# Reading a Binder Interface on N-alpha-acetyltransferase 30

The target is N-alpha-acetyltransferase 30 from Bacillariophyta, possibly a single domain of it.

Target sequence: MTNNNNNNTIQTNTEDDAEIPGIRFVDYKDESQLEYVMSLVGRDLSEPYSIFTYRYFLHRFPELCILAVADDSPEPIACVVGKIDIEGVDETEQEQAENAEKTGYIGMLAVQEAYRRKGIGQALVHRILQRMKNMECRSVTLETEVTNTTAQKLYQDRFGFIREELLVRYYLNWNDAYRLRLWF

Starting binder: VSVRLPTHVRNPSALNARGLYFWLADRAEESGTTDADELVRLVSAQAPEVSVERLRRIAERMFADDDAARQ

Co-folded model of the target and the binder:
């Protein structure tokens, strides 16, 4: 990747898909792994998500749940979880959407503290984005706190997400959120 | 937390359908009910600009999804 010609919309897969020593990326398979996902994500939340929320993602979109496994840990140490939305279609009517526009949604990303700053989160995001692209999504969206500048650098600077909307006083603690979008 | 679901928001009435699903999911776990009509009765005042019918449809889908996942 040289000069200005490599500020393209997508970095080379080599950089984002580089192997991380001692880390393997594996697919979520079934509910035997549900507790690992809940444990990983729940450690970072002040208010835990419900079991209904985890099952919604993991039962309906298991191919969009990617786990990271470290050689020195018996359990997964990171995960990313997402889904496909059909634009303009109510959640209750998604079945009619065969030819409708698809949008990916990243709902969860968790990396155990001991394994942070090794590029694992970036690698998980790269992998789920590639899957969403291969599933013919036109775009991917997510919501993040306005104050989370680390997340913004990851999504905006590394992956090219843009700020689509400011959600003023969105959370109970009165923090604003950005809805970010990546166009493929 | 680099991304955050809208399970604890100031104004549930402003949520889109996806957000209402996740918001309702947390309310269902908090209440312990698995009945959509009961859930809507418990929470509708917190989302006064969302019709009861819309809340009920989303709650029914949520409980149906959970039933399917458990089989």
């Amino acid at each position: 990747m040289t000069n200005n010609n490599n500020n393209n919309t997508i970095q080379t897969n080599t950089e984002d898909d580089a192997e991380i020593p001692g880390i393997r990326f594996v697919d979520y398979k079934d509910e035997s792994q549900l507790e690992y996902v809940m444990s990983l994500v729940g450690r970072d939340l002040s208010e835990p998500y419900s079991i209904f929320t985890y099952r919604y993602f993991l039962h309906r979109f298991p191919e969009l749940c990617i786990l990271a496994v470290a050689d020195d840990s018996p359990e997964p140490i990171a995960c990313v979880v997402g889904k496909i939305d059909i634009e303009g279609v109510d959640e209750t009517e998604q079945e009619q959407a065969e030819n409708a526009e698809k949008t990916g949604y990243i709902g969860m990303l968790a990396v155990q503290e001991a394994y942070r700053r090794k590029g694992i989160g970036q690698a998980l995001v790269h992998r789920i984005l590639q899957r969403m692209k291969n599933m013919e999504c036109r775009s991917v969206t997510l919501e993040t706190e306005v104050t989370n500048t680390t997340a913004q650098k990851l999504y905006q600077d590394r992956f090219g997400f843009i700020r689509e909307e400011l959600l003023v006083r969105y959370y109970l603690n009165w923090n604003d959120a950005y809805r970010l979008r990546l166009w493929f | 937390v680099s991304v955050r679901l809208p399970t604890h928001v100031r104004n549930p009435s402003a949520l889109n359908a996806r957000g209402l699903y996740f918001w309702l999911a947390d309310r269902a776990e908090e209440s312990g009910t698995t009945d959509a009509d009961e859930l809507v009765r418990l929470v509708s005042a917190q989302a006064p600009e969302v019709s009861v019918e819309r809340l009920r449809r989303i709650a029914e889908r949520m409980f149906a999804d959970d039933d399917a996942a458990r089989q």

Everything here, structures and outcomes alike, was computed; nobody has measured whether any of these designs binds.

## The first loop and the helices behind it

Step 1 made L5P + V9P + D66F: two changes in the binder's long first loop and one on its helix 3. Together they were expected to hurt badly, so the starting design remained the incumbent. In it, L5 lay against the target's Y49, F57, Y105 and G107, V9 touched Y170, and D66 formed a salt bridge with R55. The model could not place the changed binder with confidence, so there are no new contacts to read. One likely factor is that phenylalanine carries no charge to offer R55.

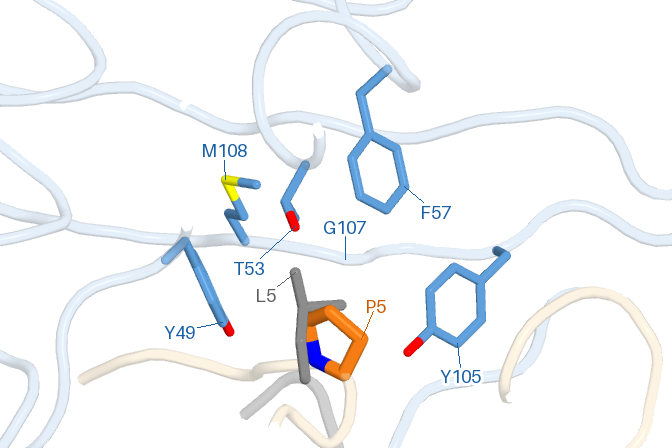
Close-up of L5P, with the old side chain in gray, the new one in orange and target residues Y49, T53, F57, Y105, G107 and M108 in blue. Throughout, dashed lines are the polar contacts of just the one model drawn; a bond that most other predictions lack is treated as absent in the text.

Step 2 brought V3L + L15S in the loop and A69S on helix 3. The set was predicted to diminish binding, and the incumbent stayed. L3 actually touched more of the target than V3 had, adding I106 and L109, and S69 gained an H-bond to E31. But S15 lost the contact L15 had made with Y170, and binder residue V1 lost its backbone H-bond to N148. Serine is probably too short and polar to replace leucine beside that tyrosine ring.

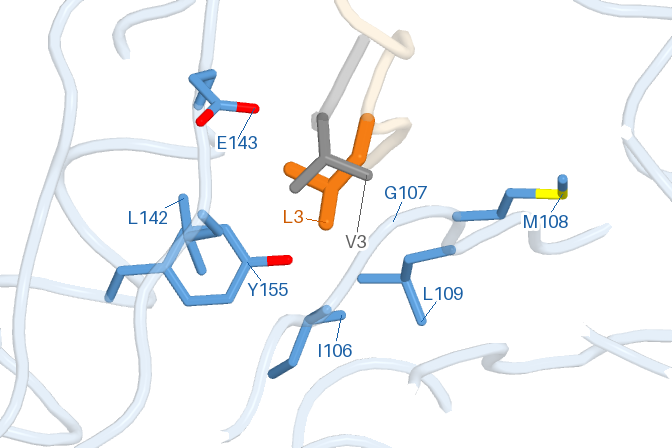
Close-up of V3L beside target residues I106, G107, M108, L109, L142, E143 and Y155.

Step 3 tried V3H in the loop with E29A on helix 1. This pair, too, was expected to hurt, and it was not kept. H3 formed H-bonds to Y155 and to the backbone of I106, which V3 could not do. At the other site, A29 lost the H-bond that E29's side chain had made to the backbone of I51, and touched F52 instead. Alanine has no polar group to make that bond, which may be part of the cost, though the two changes were never separated.

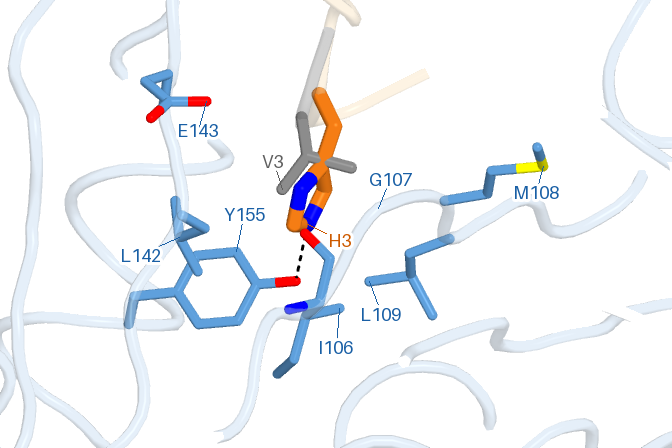
Close-up of V3H beside target residues I106, G107, M108, L109, L142, E143 and Y155.

## Arginines, alanines and the F52 surface

Step 4 combined L15M in the loop, A25E on helix 1 and R61L on helix 3. Binding was predicted to diminish sharply, and the incumbent held. R61 had touched T92 and reached its backbone with an H-bond; A25 had sat close to S50, its own backbone bonded there. The new design gave no trustworthy pose. Leucine cannot make R61's H-bond, a plausible part of the loss.

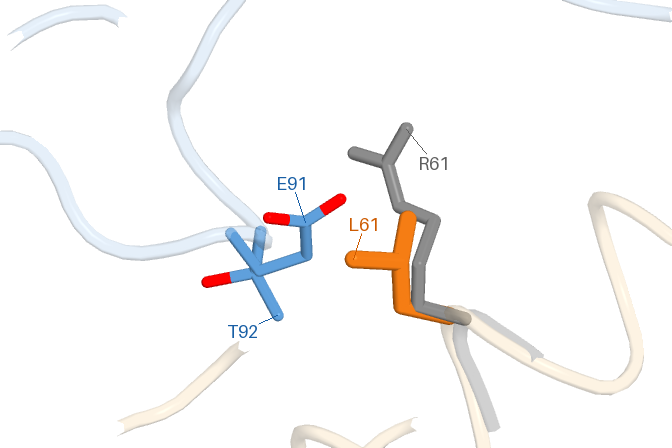
Close-up of R61L, laid onto the earlier design's pose, with target residues E91 and T92.

Step 5 changed V1L at the start of the loop, A28E on helix 1 and M62K on helix 3. The combination was expected to hurt a great deal, leaving the incumbent in place. V1 had rested on D44 and L45, while A28 and M62 had both faced F52. No reliable arrangement emerged for the variant. Putting charged side chains against a phenylalanine is a reasonable suspect, but V1L was never tested alone.

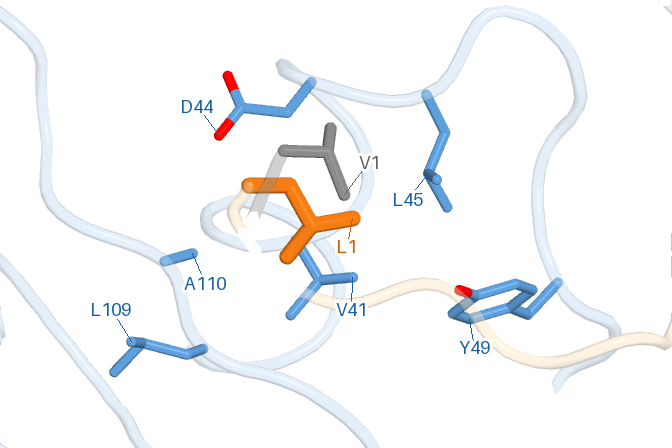
Close-up of V1L beside target residues V41, D44, L45, Y49, L109 and A110.

Step 6 joined T7S + V9A in the loop to R18K on helix 1 and R70P on helix 3. A large loss of binding was predicted, so none of the four went forward. This time the contacts could be read. S7 no longer held Y49, A9 lost Y170, and K18 kept its salt bridge with D85 but not the one with E143. P70 left R55 for E31. The smaller side chains at 7 and 9 probably reached less of the target, though the blame cannot be divided among the four.

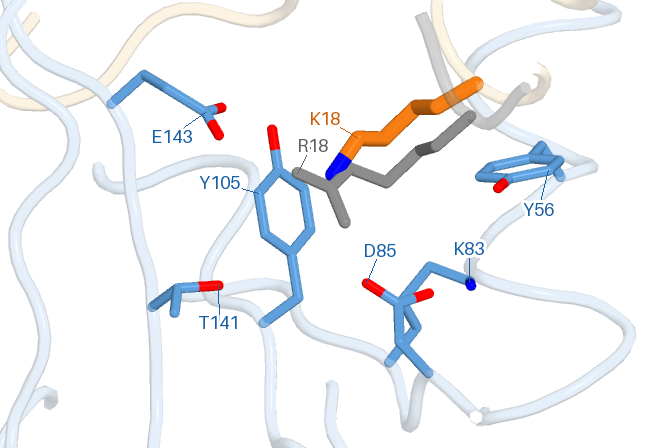
Close-up of R18K beside target residues Y56, K83, D85, Y105, T141 and E143.

Step 7 paired R10K in the loop with A25D on helix 1. It was expected to hurt severely, and the incumbent was unchanged. R10 had lain against R169 and W174, its backbone paired with that of Y170. The model lost confidence in the complex, so the contacts don't say which change mattered. Lysine keeps the positive charge of R10, so charge alone does not account for the result.

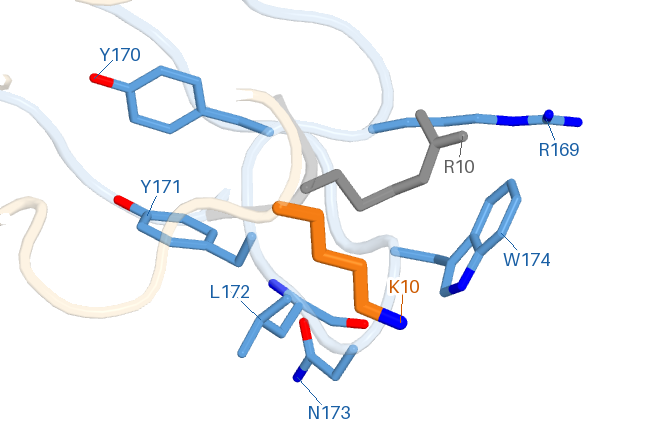
Close-up of R10K, laid onto the earlier design's pose, with target residues R169, Y170, Y171, L172, N173 and W174.

## The strand edge and the acidic contacts

Step 8 tested V3N in the loop with D26S on helix 1. The pair was predicted to boost binding and became the new incumbent. N3 gave up V3's contacts with M108 and L142 but formed H-bonds to Y155 and to the backbone of I106. S26, meanwhile, lost D26's H-bond to the backbone of S50. The polar asparagine may suit this spot, yet H3 had made the same two H-bonds in a losing pair, so those bonds alone cannot explain the gain.

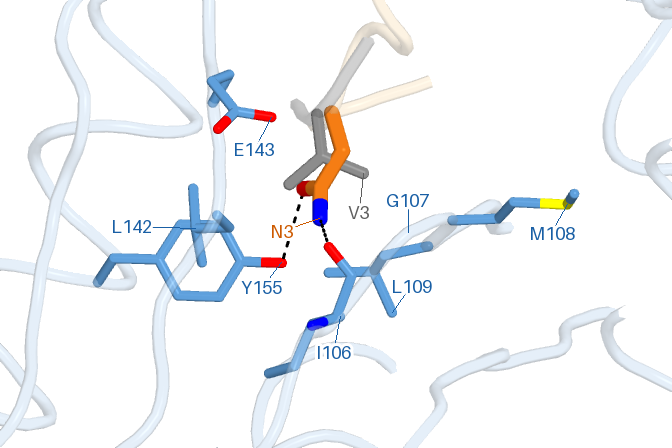
Close-up of V3N beside target residues I106, G107, M108, L109, L142, E143 and Y155.

Step 9 put R4H in the loop, R18L + A28K on helix 1 and A69E on helix 3. Together they were expected to hurt badly, and the incumbent survived. It had R4 in a salt bridge with E145, and R18 in salt bridges with D85 and E143. No dependable pose came back. Leucine at 18 cannot answer those acids, which likely contributed.

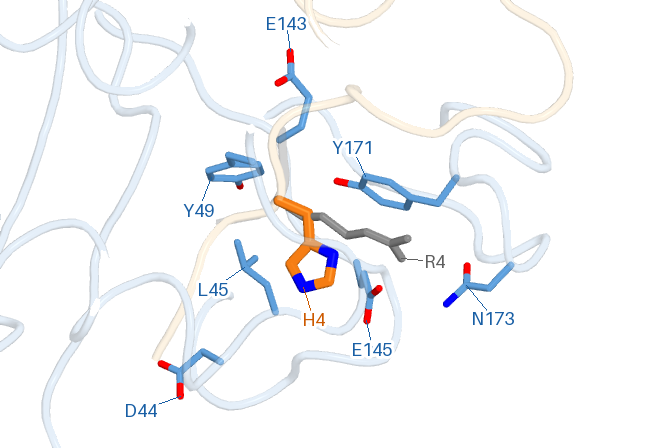
Close-up of R4H beside target residues D44, L45, Y49, E143, E145, Y171 and N173.

Step 10 changed V9W in the loop and R61Y + A68L on helix 3. Binding was predicted to fall steeply, and the changes were dropped. W9 touched more of the target, adding R169 and Y171 to Y170, but the backbone pairings of R4 with E143 and R10 with Y170 both disappeared. Y61 gained an H-bond to R60 and lost R61's salt bridge with E95; L68 changed little. The bulk of tryptophan may have disturbed the loop, though that remains a guess.

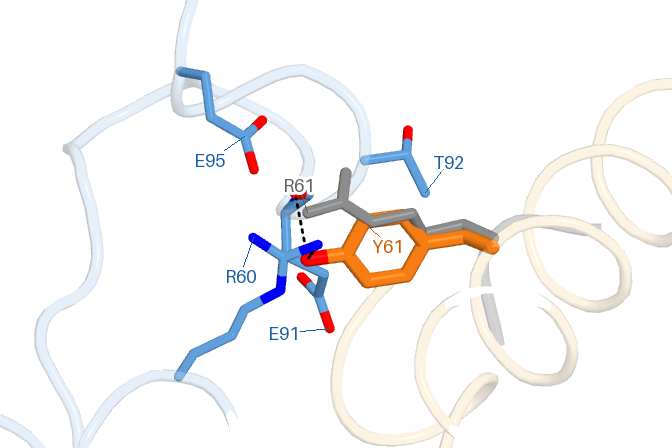
Close-up of R61Y beside target residues R60, E91, T92 and E95.

## The S50 corner and the aromatic cluster

Step 11 made S2Q + R10I in the loop and F22N + A25H on helix 1. The expected effect was a heavy loss, and the incumbent stood. F22 had been nestled among T53, Y56, F57 and Y105, and S2 had bonded through its backbone to L109, T144 and N148. The variant's pose could not be trusted. Polar asparagine is probably a poor stand-in for phenylalanine among those rings.

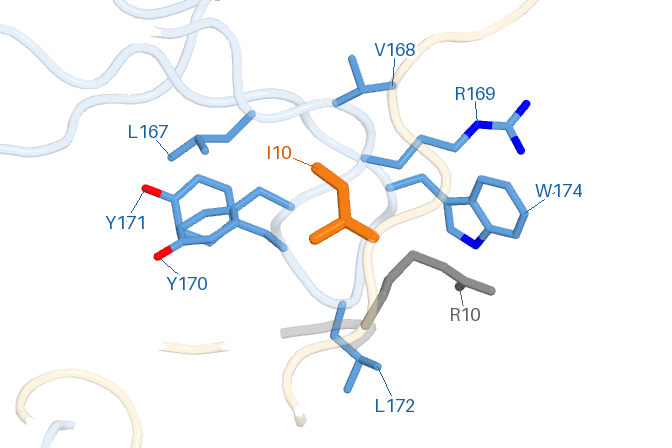
Close-up of R10I, laid onto the earlier design's pose, with target residues L167, V168, R169, Y170, Y171, L172 and W174.

Step 12 kept to helix 1 with F22E + A25F. It was predicted to diminish binding by a wide margin, so the incumbent carried on. Again the model found no arrangement it could stand behind. A negative charge in F22's place among the aromatic residues is the likeliest problem, but A25F put a large ring where a small alanine had met S50, and the two were not tested apart.

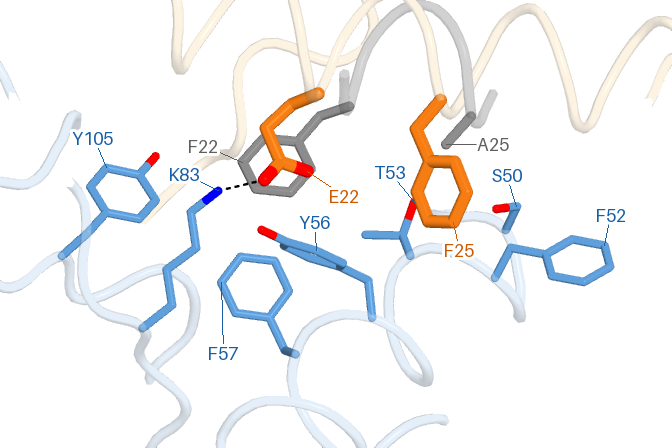
Close-up of F22E and A25F beside target residues S50, F52, T53, Y56, F57, K83 and Y105.

Step 13 took E29Q on helix 1 with I58L + D67R on helix 3. The trio was expected to help and was carried forward as the incumbent. Q29 kept the side-chain H-bond to the backbone of I51 while losing the one to S50 itself. L58 only grazed E91 and T92, and R67 had no lasting contact. These contacts do not explain the gain.

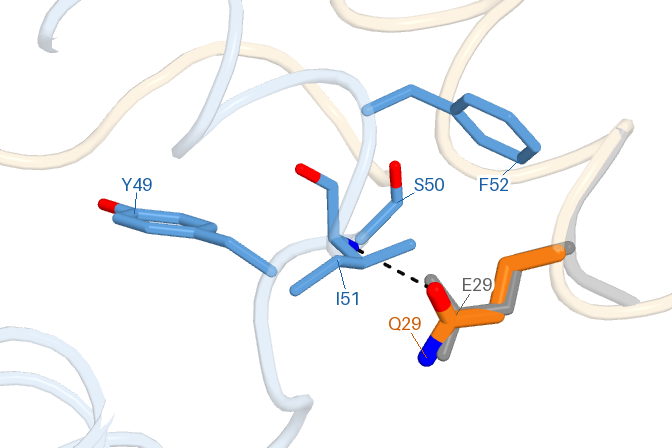
Close-up of E29Q beside target residues Y49, S50, I51 and F52.

## From L109 across to F52

Step 14 changed S2N + T7E in the loop, E49K in a loop away from the target, and M62I on helix 3. Binding was predicted to improve, and all four entered the incumbent. N2 held the same contacts as S2, and I62 still rested on F52. E7 kept Y49 and added H-bonds to S50, its backbone and T53. Those new bonds, possible for a longer, charged side chain, may account for some of the benefit.

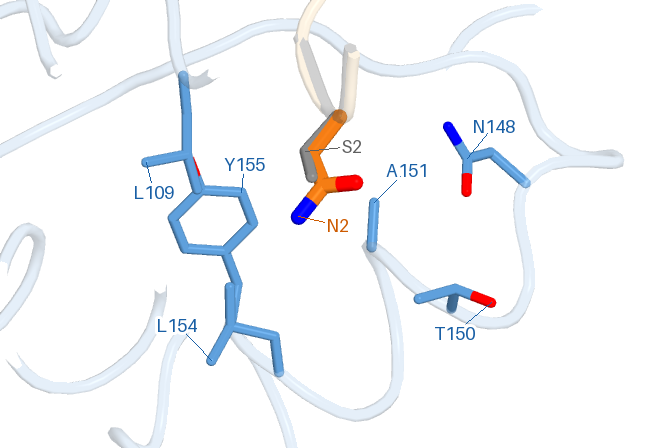
Close-up of S2N beside target residues L109, N148, T150, A151, L154 and Y155.

Step 15 tried F22T + Q29I, both on helix 1. The pair was expected to hurt strongly, and the incumbent remained. T22 still touched T53 but let go of Y56 and F57. I29 stayed against S50 and F52 without the H-bond to I51's backbone. Threonine is smaller and lacks a ring, and isoleucine cannot form that H-bond, so either change may have contributed.

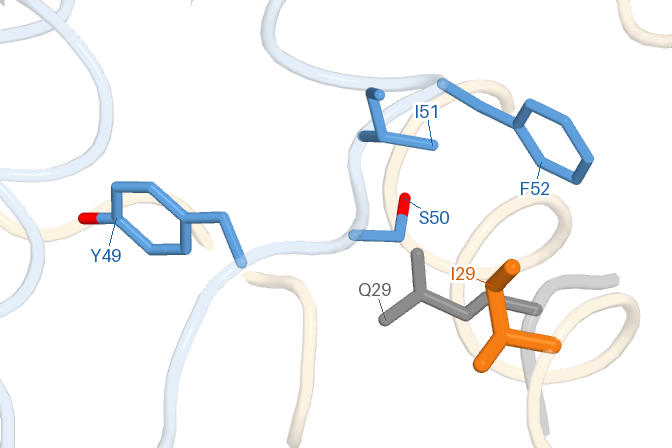
Close-up of Q29I beside target residues Y49, S50, I51 and F52.

Step 16 made L5Y + L15F in the loop and F22W + A25I on helix 1. A marked drop in binding was predicted, and nothing was adopted. All four new side chains were larger than the old, and no firm pose resulted. Crowding is a fair inference, but no single change can be blamed.

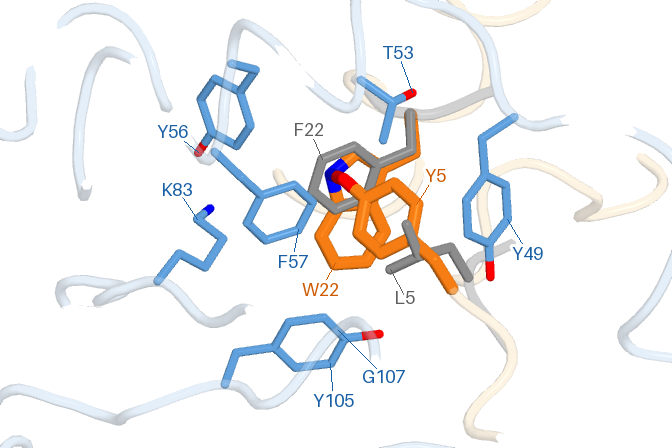
Close-up of L5Y and F22W beside target residues Y49, T53, Y56, F57, K83, Y105 and G107.

## The assembled interface

The best design overall was the one from step 14, which also contained the changes from steps 8 and 13. It was predicted to bind far better than the start.

Final binder: VNNRLPEHVRNPSALNARGLYFWLASRAQESGTTDADELVRLVSAQAPKVSVERLRRLAERIFADDRAARQ

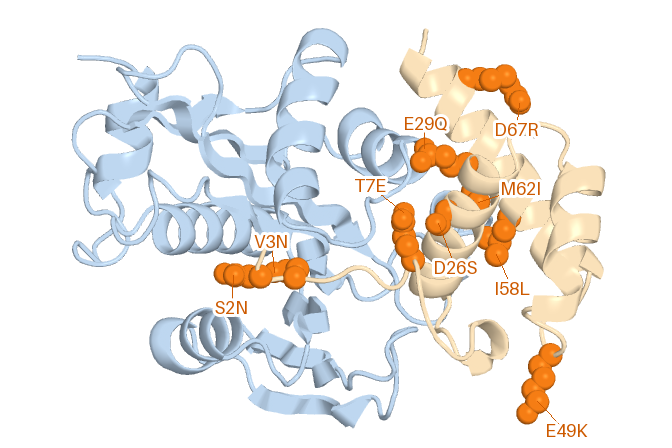
The whole final complex, with the target in pale blue, the binder in pale orange and the side chains that differ from the start as orange spheres.

## What this target wants from a binder

The predictions favor a loop that keeps its greasy anchors: leucine at 5 against Y49, F57 and Y105, and leucine at 15 and valine at 9 against Y170. Every replacement tried there sat in a losing set. Near Y155, asparagine at 3 is favored over valine, leucine or histidine, and glutamate at 7 appears useful beside S50 and T53.

On helix 1, phenylalanine at 22 is the clearest preference: asparagine, glutamate, threonine and tryptophan all came in sets with large predicted losses. Alanine at 25 looks similarly settled, since acids, histidine and bulkier greasy residues all fell in losing sets. Position 29 seems to want a polar side chain that can reach I51's backbone, with glutamine favored. Arginine at 18 answers D85, E87 and E143; on helix 3, arginine at 61 answers E95. Facing F52, alanine at 28 and a greasy residue at 62 are the safer choices, and charge at either is best avoided.

Most changes were tested in company, so these are leanings, not isolated effects. More contact was not reliably better, either: leucine at 3 and tryptophan at 9 both touched more of the target in sets predicted to bind less well.